# Side-chain swaps in an antibody Fv against a bacterial anti-sigma factor antagonist

The target is a bacterial anti-sigma factor antagonist, with the sequence: MELSEKKAGKVTVLTLDGRLDASSATDFKDTIKRLIGNNEKFLVIDMKDVTFVDSTGLGGLISCLRNINKANGEIKISSLRDDVRAIFELTRLHSLFEIFHDEQTAVAHFED

The starting Fv, numbered sequentially along each chain, is: VH: QVQLVQSGAEVKKPGSSVKVSCKASGYIFTGFKMHWVRQAPGQGLEWMGWIEPYDGKTQYNEKFKGRVTITADKSTSTAYMELSSLRSEDTAVYYCARGRNYLKYWGQGTTVTVSS VL: DIQMTQSPSSLSASVGDRVTITCKASQNIFMALAWYQQKPGKAPKSLISSFNKLQSGVPSRFSGSGSGTDFTLTISSLQPEDFATYFCQQYSDLPLTFGQGTKVEIK

Modelled complex:
Amino acid sequence: MELSEKKAGKVTVLTLDGRLDASSATDFKDTIKRLIGNNEKFLVIDMKDVTFVDSTGLGGLISCLRNINKANGEIKISSLRDDVRAIFELTRLHSLFEIFHDEQTAVAHFED
Amino acid sequence: QVQLVQSGAEVKKPGSSVKVSCKASGYIFTGFKMHWVRQAPGQGLEWMGWIEPYDGKTQYNEKFKGRVTITADKSTSTAYMELSSLRSEDTAVYYCARGRNYLKYWGQGTTVTVSS
Amino acid sequence: DIQMTQSPSSLSASVGDRVTITCKASQNIFMALAWYQQKPGKAPKSLISSFNKLQSGVPSRFSGSGSGTDFTLTISSLQPEDFATYFCQQYSDLPLTFGQGTKVEIK
């Protein structure tokens, strides 16, 4: 899984490309911890290019939500593919995260 | 500023229908679900359903399925809730609320009174 | 449906008191718990999401705690503006369900 970052004002957009699973969850969590350590606490996780997610990957997302909340930040998800969205719904993660159809809408709604 | 402005109070007879509007402003209307929640006098809150204005998808509380219709007009950023076959127990304040799953912003409420 | 049970249904308290309201879910709702404040004739106001995340503009005397099925709203030092009815709400599963409410009254 490839990770790329960009800034959009106070928001950091982290784009995930590939599989969010047992092989990639550690790298993902380490990236989030680094961003929090650098006081980057307003995050959009853009998943438009995420093709697969498993229970370890979902656990990684929940861990990041907890860490961001402790840092008084916000984390939003954008651009889920239909098959990945179905997994979120089966596991009820769609209720825990703010999920947007596109990155721009997610970025525009931090700290209403 | 996020605002949800609802249509005015209504008095209805049993068996009729009511349609309540909720005009949204101050945010990207298609980015959030619009929920409808009602509160009978002296009672708690009861979720009726939601719409995703992005694509028109809806979910309804089974208690109201068949009587409630939720719609949205993207061009006017307005959501609607229509409740049909009204009964006296439908007397309540009806709220629209913006959120994904928890309800951060609420309209002022619309009082619907059903009496013969 | 997930049942949300609040306790107590009402309480009387004085300004400055520590107030604790509990909310129990009939099954695990993980972190998906919100708290609302409602004053007579007004719409509910969001206080807390994700069981302990304080909403913007909400005074720090409000806090949430708990896990899984058992959750608590605490007001550390009750103020005159805090006399209201408080509701919990789960958003783990549909239908969305609310507790029956806890009325906090002046003693």

All structures and changes in binding described here are computed predictions rather than laboratory measurements.

## Tyrosine in place of light Ser50

Light Ser50, in CDR-L2, only grazes target Asn69. The predicted effect of tyrosine on affinity is beneficial, and this becomes the working design. The ring rests against target Leu65, Asn69 and Leu96, while light Met31 shifts from Leu65 to Leu96. Tyrosine probably covers a largely hydrophobic helical surface that serine is too small to reach.

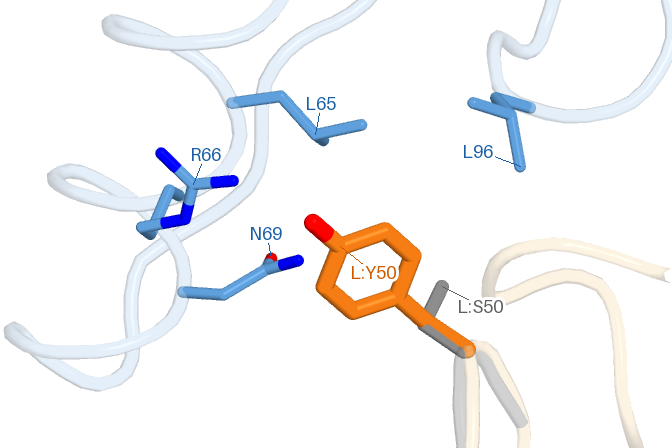
Tyrosine (orange) replaces light Ser50 (gray) beside target Leu65, Arg66, Asn69 and Leu96 (blue). Here and below, any dashes link polar atoms that lie close in one sampled model; some don't hold up in repeat predictions, and the text doesn't count them.

## Alanine in place of light Tyr91

Light Tyr91, in CDR-L3, lies against target Ser95. The alanine form is predicted to grip the target far less tightly and is set aside. No reliable bound arrangement emerges, so its contacts are unknown. The ring may be needed to cover Ser95 or support its own loop.

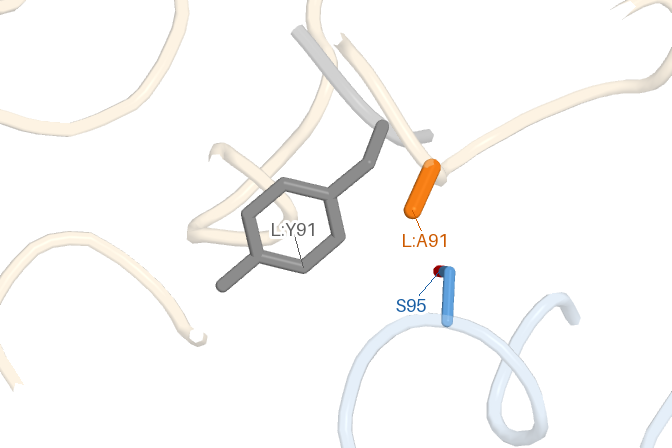
Alanine replaces light Tyr91 near target Ser95.

## Alanine in place of heavy Gly31, serine in place of heavy Tyr54

Heavy Gly31, in CDR-H1, brushes target Phe100 and Thr105, and heavy Tyr54, in CDR-H2, leans on target His101. The variant's predicted affinity sinks far below that of the working design. Its placement on the target is uncertain. Crowding at position 31 or loss of the ring at 54 could be responsible, but the swaps cannot be separated.

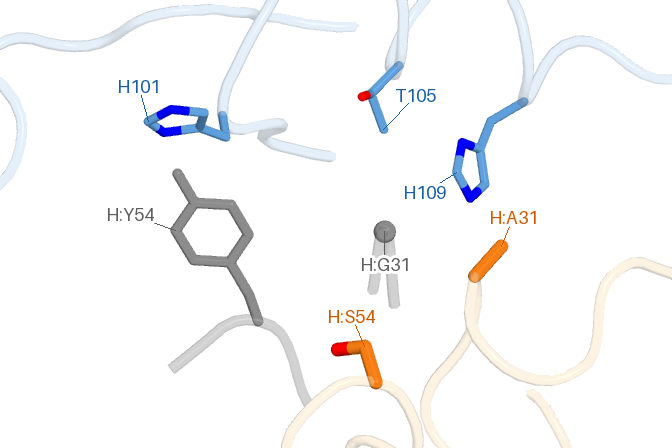
Alanine and serine replace heavy Gly31 and Tyr54 near target His101, Thr105 and His109.

## Phenylalanine in place of heavy Ile28, tryptophan in place of heavy Tyr54

Heavy Ile28, in CDR-H1, sits against target Thr105 and His109 and hydrogen-bonds to the latter through its backbone. Heavy Tyr54 contacts target His101. With both enlarged, the modelled binder appears to bind far less tightly, and neither swap is kept. The complex again cannot be modelled with confidence. Either ring might be too bulky for its site.

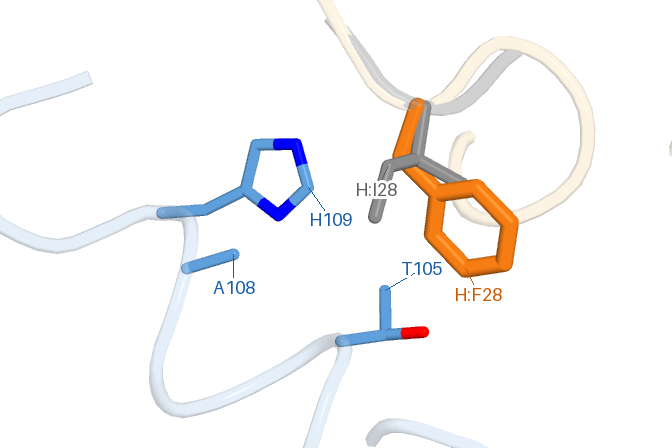
Phenylalanine replaces heavy Ile28 near target Thr105, Ala108 and His109, with the variant laid onto the earlier design's pose.

## Tyrosine in place of heavy Phe32

Heavy Phe32, in CDR-H1, nestles against target Phe100 and His109. The tyrosine design is a predicted regression from the working design. It touches the same residues, so the contacts do not explain the loss. One possibility is that the added hydroxyl is partly buried without a partner.

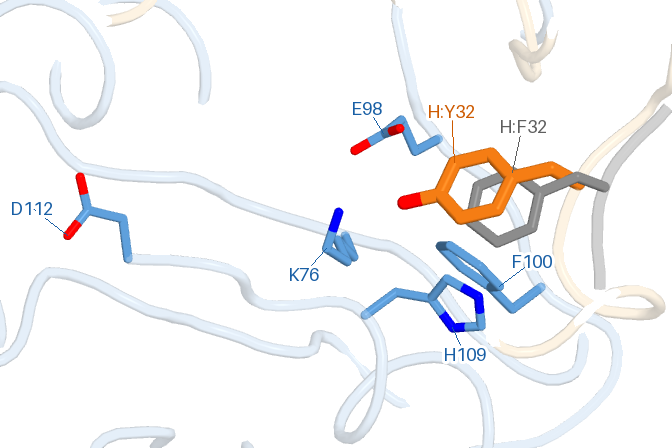
Tyrosine replaces heavy Phe32 among target Lys76, Glu98, Phe100, His109 and Asp112.

## Tyrosine in place of light Lys53

Light Lys53, in CDR-L2, hydrogen-bonds to target Asn69 and the backbone of Gly73. Per the model, binding after the swap moves sharply downward, so lysine stays. The variant finds no dependable position on the target. A rigid ring probably cannot reproduce the reach of lysine's flexible, charged side chain.

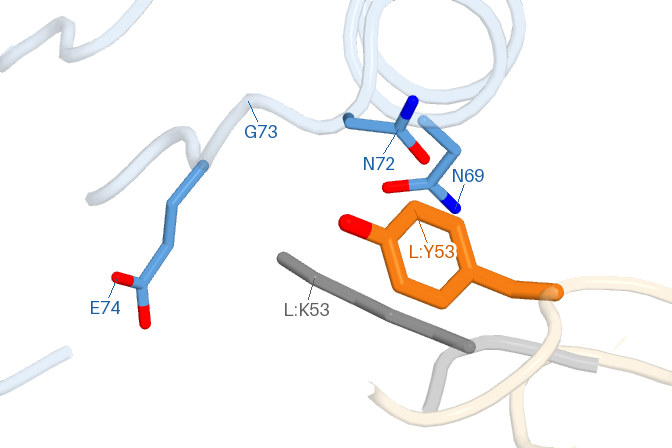
Tyrosine replaces light Lys53 near target Asn69, Asn72, Gly73 and Glu74.

## Phenylalanine in place of heavy Tyr105

Heavy Tyr105, in CDR-H3, makes only glancing contact with target Glu111. Little or no effect on affinity is expected from phenylalanine, and the working design is unchanged. The new ring skims Glu111 in the same way, although light Met31 loses contact with target Leu96. The hydroxyl seems to contribute little.

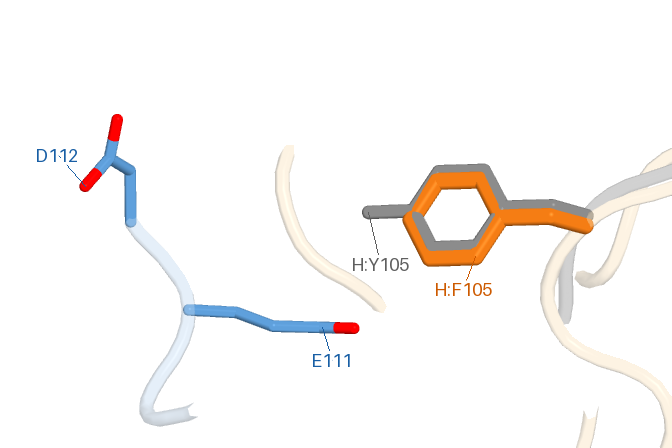
Phenylalanine replaces heavy Tyr105 near target Glu111 and Asp112.

## Isoleucine in place of light Ser92

Light Ser92, in CDR-L3, just reaches target Arg92 and Ser95. The isoleucine form is predicted to grip more tightly and becomes the working design. Ile92 presses against target Arg92 and Leu96, and its backbone hydrogen-bonds to Ser95. Elsewhere, light Met31 gains contact with target Leu65 and Arg66, and heavy Tyr105 bonds to the backbone of target Asp112, while heavy Asn101 loses its hold on target Ser95 and Phe97. A larger, uncharged side chain plausibly fills the site better, though the wider rearrangement may also matter.

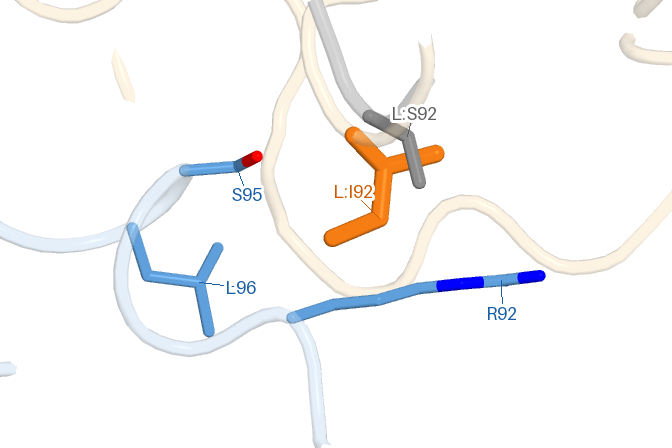
Isoleucine replaces light Ser92 beside target Arg92, Ser95 and Leu96.

## Tryptophan in place of light Tyr50

Light Tyr50 now covers target Leu65 and Leu96 and hydrogen-bonds to the Leu96 backbone. The tryptophan variant's modelled affinity probably falls below that of the working design, which keeps tyrosine. The indole contacts Leu65, Asn69 and Leu96 but lacks that bond. Heavy Asn101 regains a bond to the target Phe97 backbone, but heavy Arg98 and Tyr105 both let go of target Asp112. The larger ring may displace the Fv, suggesting that tyrosine better matches the space.

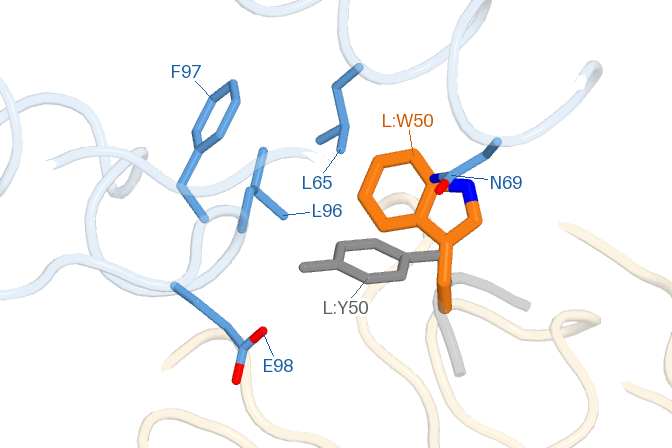
Tryptophan replaces light Tyr50 near target Leu65, Asn69, Leu96, Phe97 and Glu98.

## Phenylalanine in place of heavy Arg100, serine in place of light Phe30

Heavy Arg100, in CDR-H3, lies along target Glu98, Ile99 and Phe100 and bonds to the Ile99 backbone, but sits near the like charge of target Arg85. Light Phe30, in CDR-L1, grazes target Arg92. With both swaps, the binder appears in the prediction to bind far more tightly, and both enter the working design.

Heavy Phe100 covers the same target stretch without the hydrogen bond, and light Ser30 brushes target Leu96. Heavy Asn101 returns to target Ser95, bonding to its backbone and that of His94, while light Ile92 loses contact with Leu96. Relief of charge repulsion beside a partly hydrophobic loop is a plausible explanation, but neither swap is tested alone.

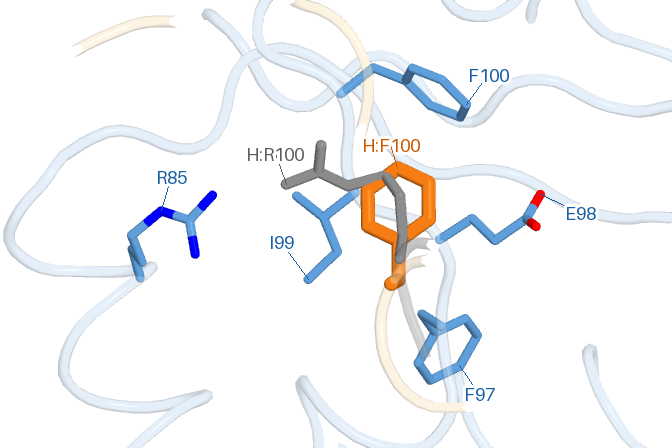
Phenylalanine replaces heavy Arg100 near target Arg85, Phe97, Glu98, Ile99 and Phe100.

## Leucine in place of heavy Tyr54, histidine in place of light Lys53

Heavy Tyr54 rests on target His101, while light Lys53 lies against target Asn69 and bonds to it and the Gly73 backbone. This design is a computed step back from the working design. Leucine still contacts His101, but histidine only skims target Asn69, Gly73 and Glu74. The lost hydrogen bonds are a likely cause, although leucine may share responsibility.

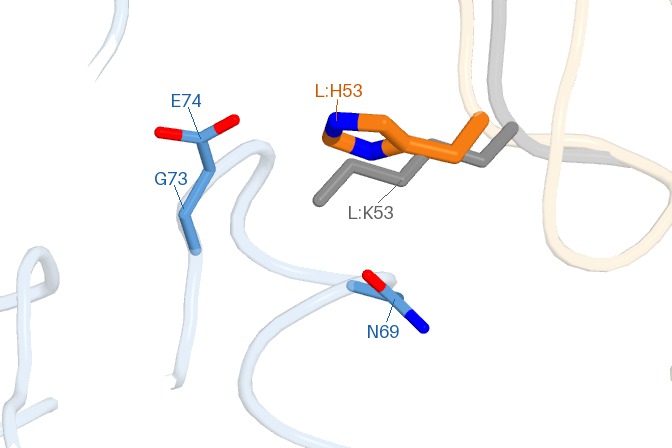
Histidine replaces light Lys53 near target Asn69, Gly73 and Glu74.

## Tyrosine in place of light Ile92

Light Ile92 now engages the target through its backbone hydrogen bond to Ser95. Per the model, binding after the swap moves neither clearly up nor down, and isoleucine is retained. Tyrosine gives up that bond but lies against target Arg92. Contact between ring and arginine may compensate, suggesting that different large, uncharged residues fit here.

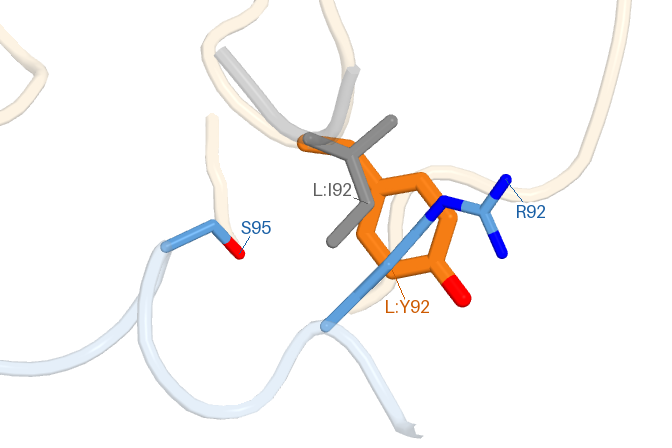
Tyrosine replaces light Ile92 beside target Arg92 and Ser95.

## Leucine in place of light Ala32, lysine in place of light Asp93

Light Ala32, in CDR-L1, is in marginal contact with target Leu96, and light Asp93, in CDR-L3, forms a salt bridge with target Arg92. The predicted effect of the pair on affinity is strongly detrimental, and both are dropped. Leu32 reaches target Ser95 and Leu96, and heavy Asn101 loses its bond to the Ser95 backbone. Lys93 still touches Arg92, but the salt bridge is gone. Like charges probably repel, though crowding by leucine cannot be excluded.

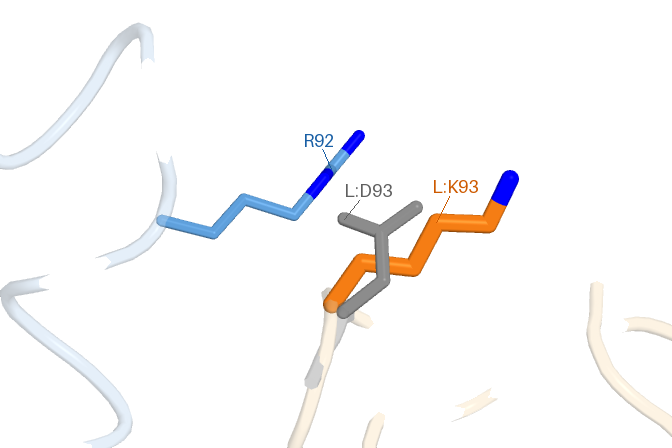
Lysine replaces light Asp93 beside target Arg92.

## Phenylalanine in place of heavy Tyr105, in the updated design

Heavy Tyr105 now hydrogen-bonds to the backbone of target Asp112. The phenylalanine form is predicted to grip about as tightly, so the working design stands. The ring settles against Asp112 without that bond, and heavy Asn101 loses its bond to the target His94 backbone. The hydroxyl again seems dispensable, perhaps because water competes for hydrogen bonds at the end of the target chain.

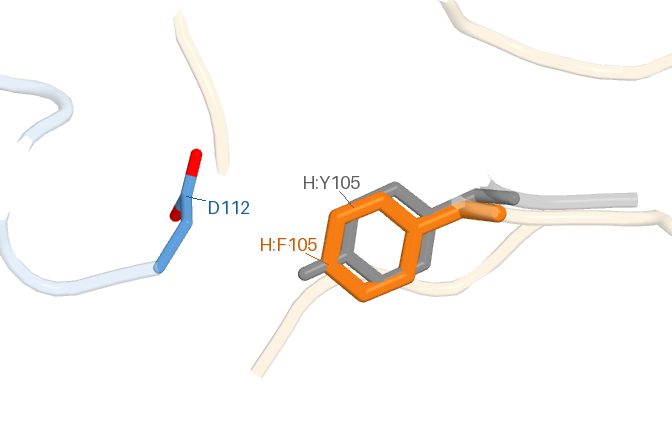
Phenylalanine replaces heavy Tyr105 beside target Asp112.

## Lysine in place of light Ile92

Light Ile92 holds target Ser95 through its backbone hydrogen bond. The lysine variant's predicted affinity probably drops below that of the working design, and it is not adopted. Lysine only brushes target Arg92 and Ser95. Tyrosine loses the same bond at no evident cost, so the likelier problem is a positive charge near Arg92 with little contact to offset it.

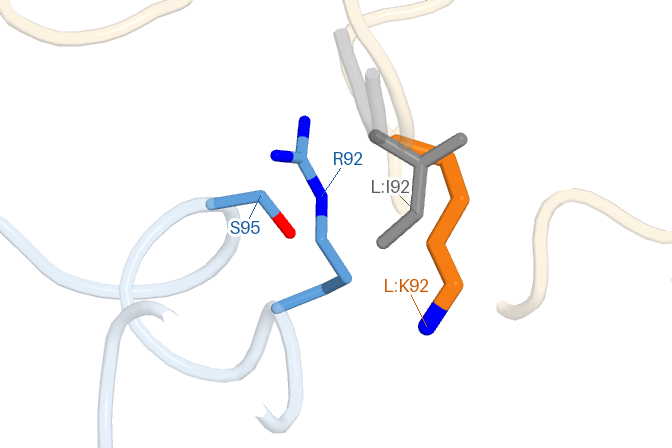
Lysine replaces light Ile92 near target Arg92 and Ser95.

## Glutamate in place of light Lys53

Light Lys53 lies against target Asn69 and bonds to it and the Gly73 backbone. With glutamate, the modelled binder appears to bind far less tightly, and lysine is kept. Glutamate still touches Asn69 but loses the hydrogen bonds. It cannot donate to a backbone carbonyl, and its negative charge is probably unwelcome near target Glu74.

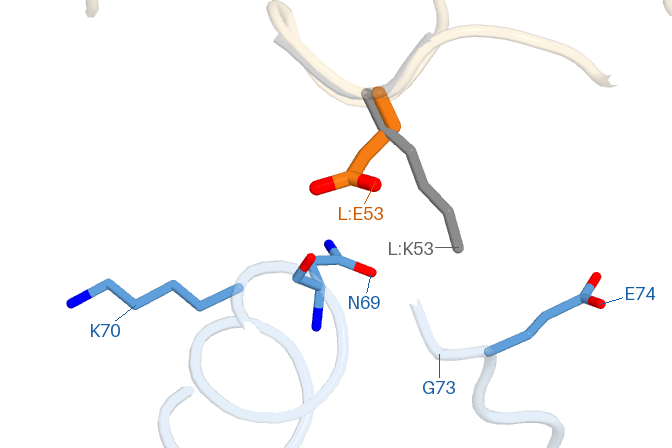
Glutamate replaces light Lys53 near target Asn69, Lys70, Gly73 and Glu74.

## The resulting design and the target's preferences

The best design carries phenylalanine in place of heavy Arg100, serine in place of light Phe30, tyrosine in place of light Ser50 and isoleucine in place of light Ser92. Its interface is confidently modelled, and it is predicted to bind far more tightly than the starting Fv.

Its sequence is: VH: QVQLVQSGAEVKKPGSSVKVSCKASGYIFTGFKMHWVRQAPGQGLEWMGWIEPYDGKTQYNEKFKGRVTITADKSTSTAYMELSSLRSEDTAVYYCARGFNYLKYWGQGTTVTVSS VL: DIQMTQSPSSLSASVGDRVTITCKASQNISMALAWYQQKPGKAPKSLISYFNKLQSGVPSRFSGSGSGTDFTLTISSLQPEDFATYFCQQYIDLPLTFGQGTKVEIK

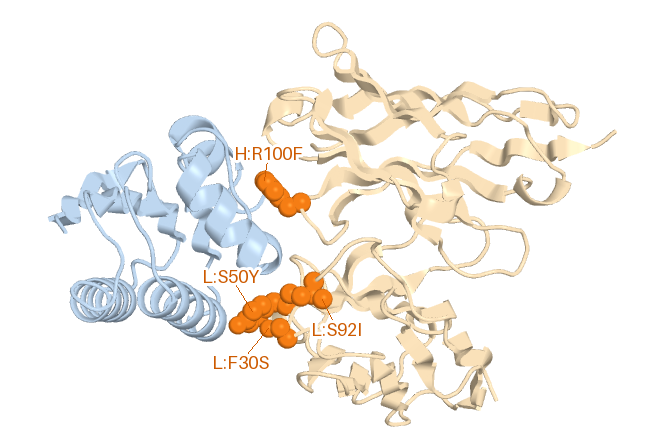
The final complex shows the target in pale blue, the binder in pale orange and the side chains that differ from the start as orange spheres.

In the light chain, the predictions favor tyrosine at 50, covering target Leu65 and Leu96, and a long, positive hydrogen-bond donor at 53, reaching target Asn69 and Gly73. Around target Arg92 and Ser95, they favor the ring of Tyr91, a large uncharged residue at 92 and, on evidence from a paired swap, the acidic Asp93.

In the heavy chain, they favor phenylalanine at 32, against target Phe100 and His109, and at 100, along target Glu98 to Phe100, the latter assessed only together with light Ser30. Position 105 accepts tyrosine or phenylalanine. Asn101 and Arg98, never varied, engage target Ser95 and Asp112 respectively. Ile28, Gly31 and Tyr54 seem worth preserving, though they are only changed in pairs.

The predictions argue against positive charge near target Arg92 and possibly Arg85, aromatic or acidic residues at light 53, alanine at light 91, tryptophan at light 50 and an added hydroxyl at heavy 32.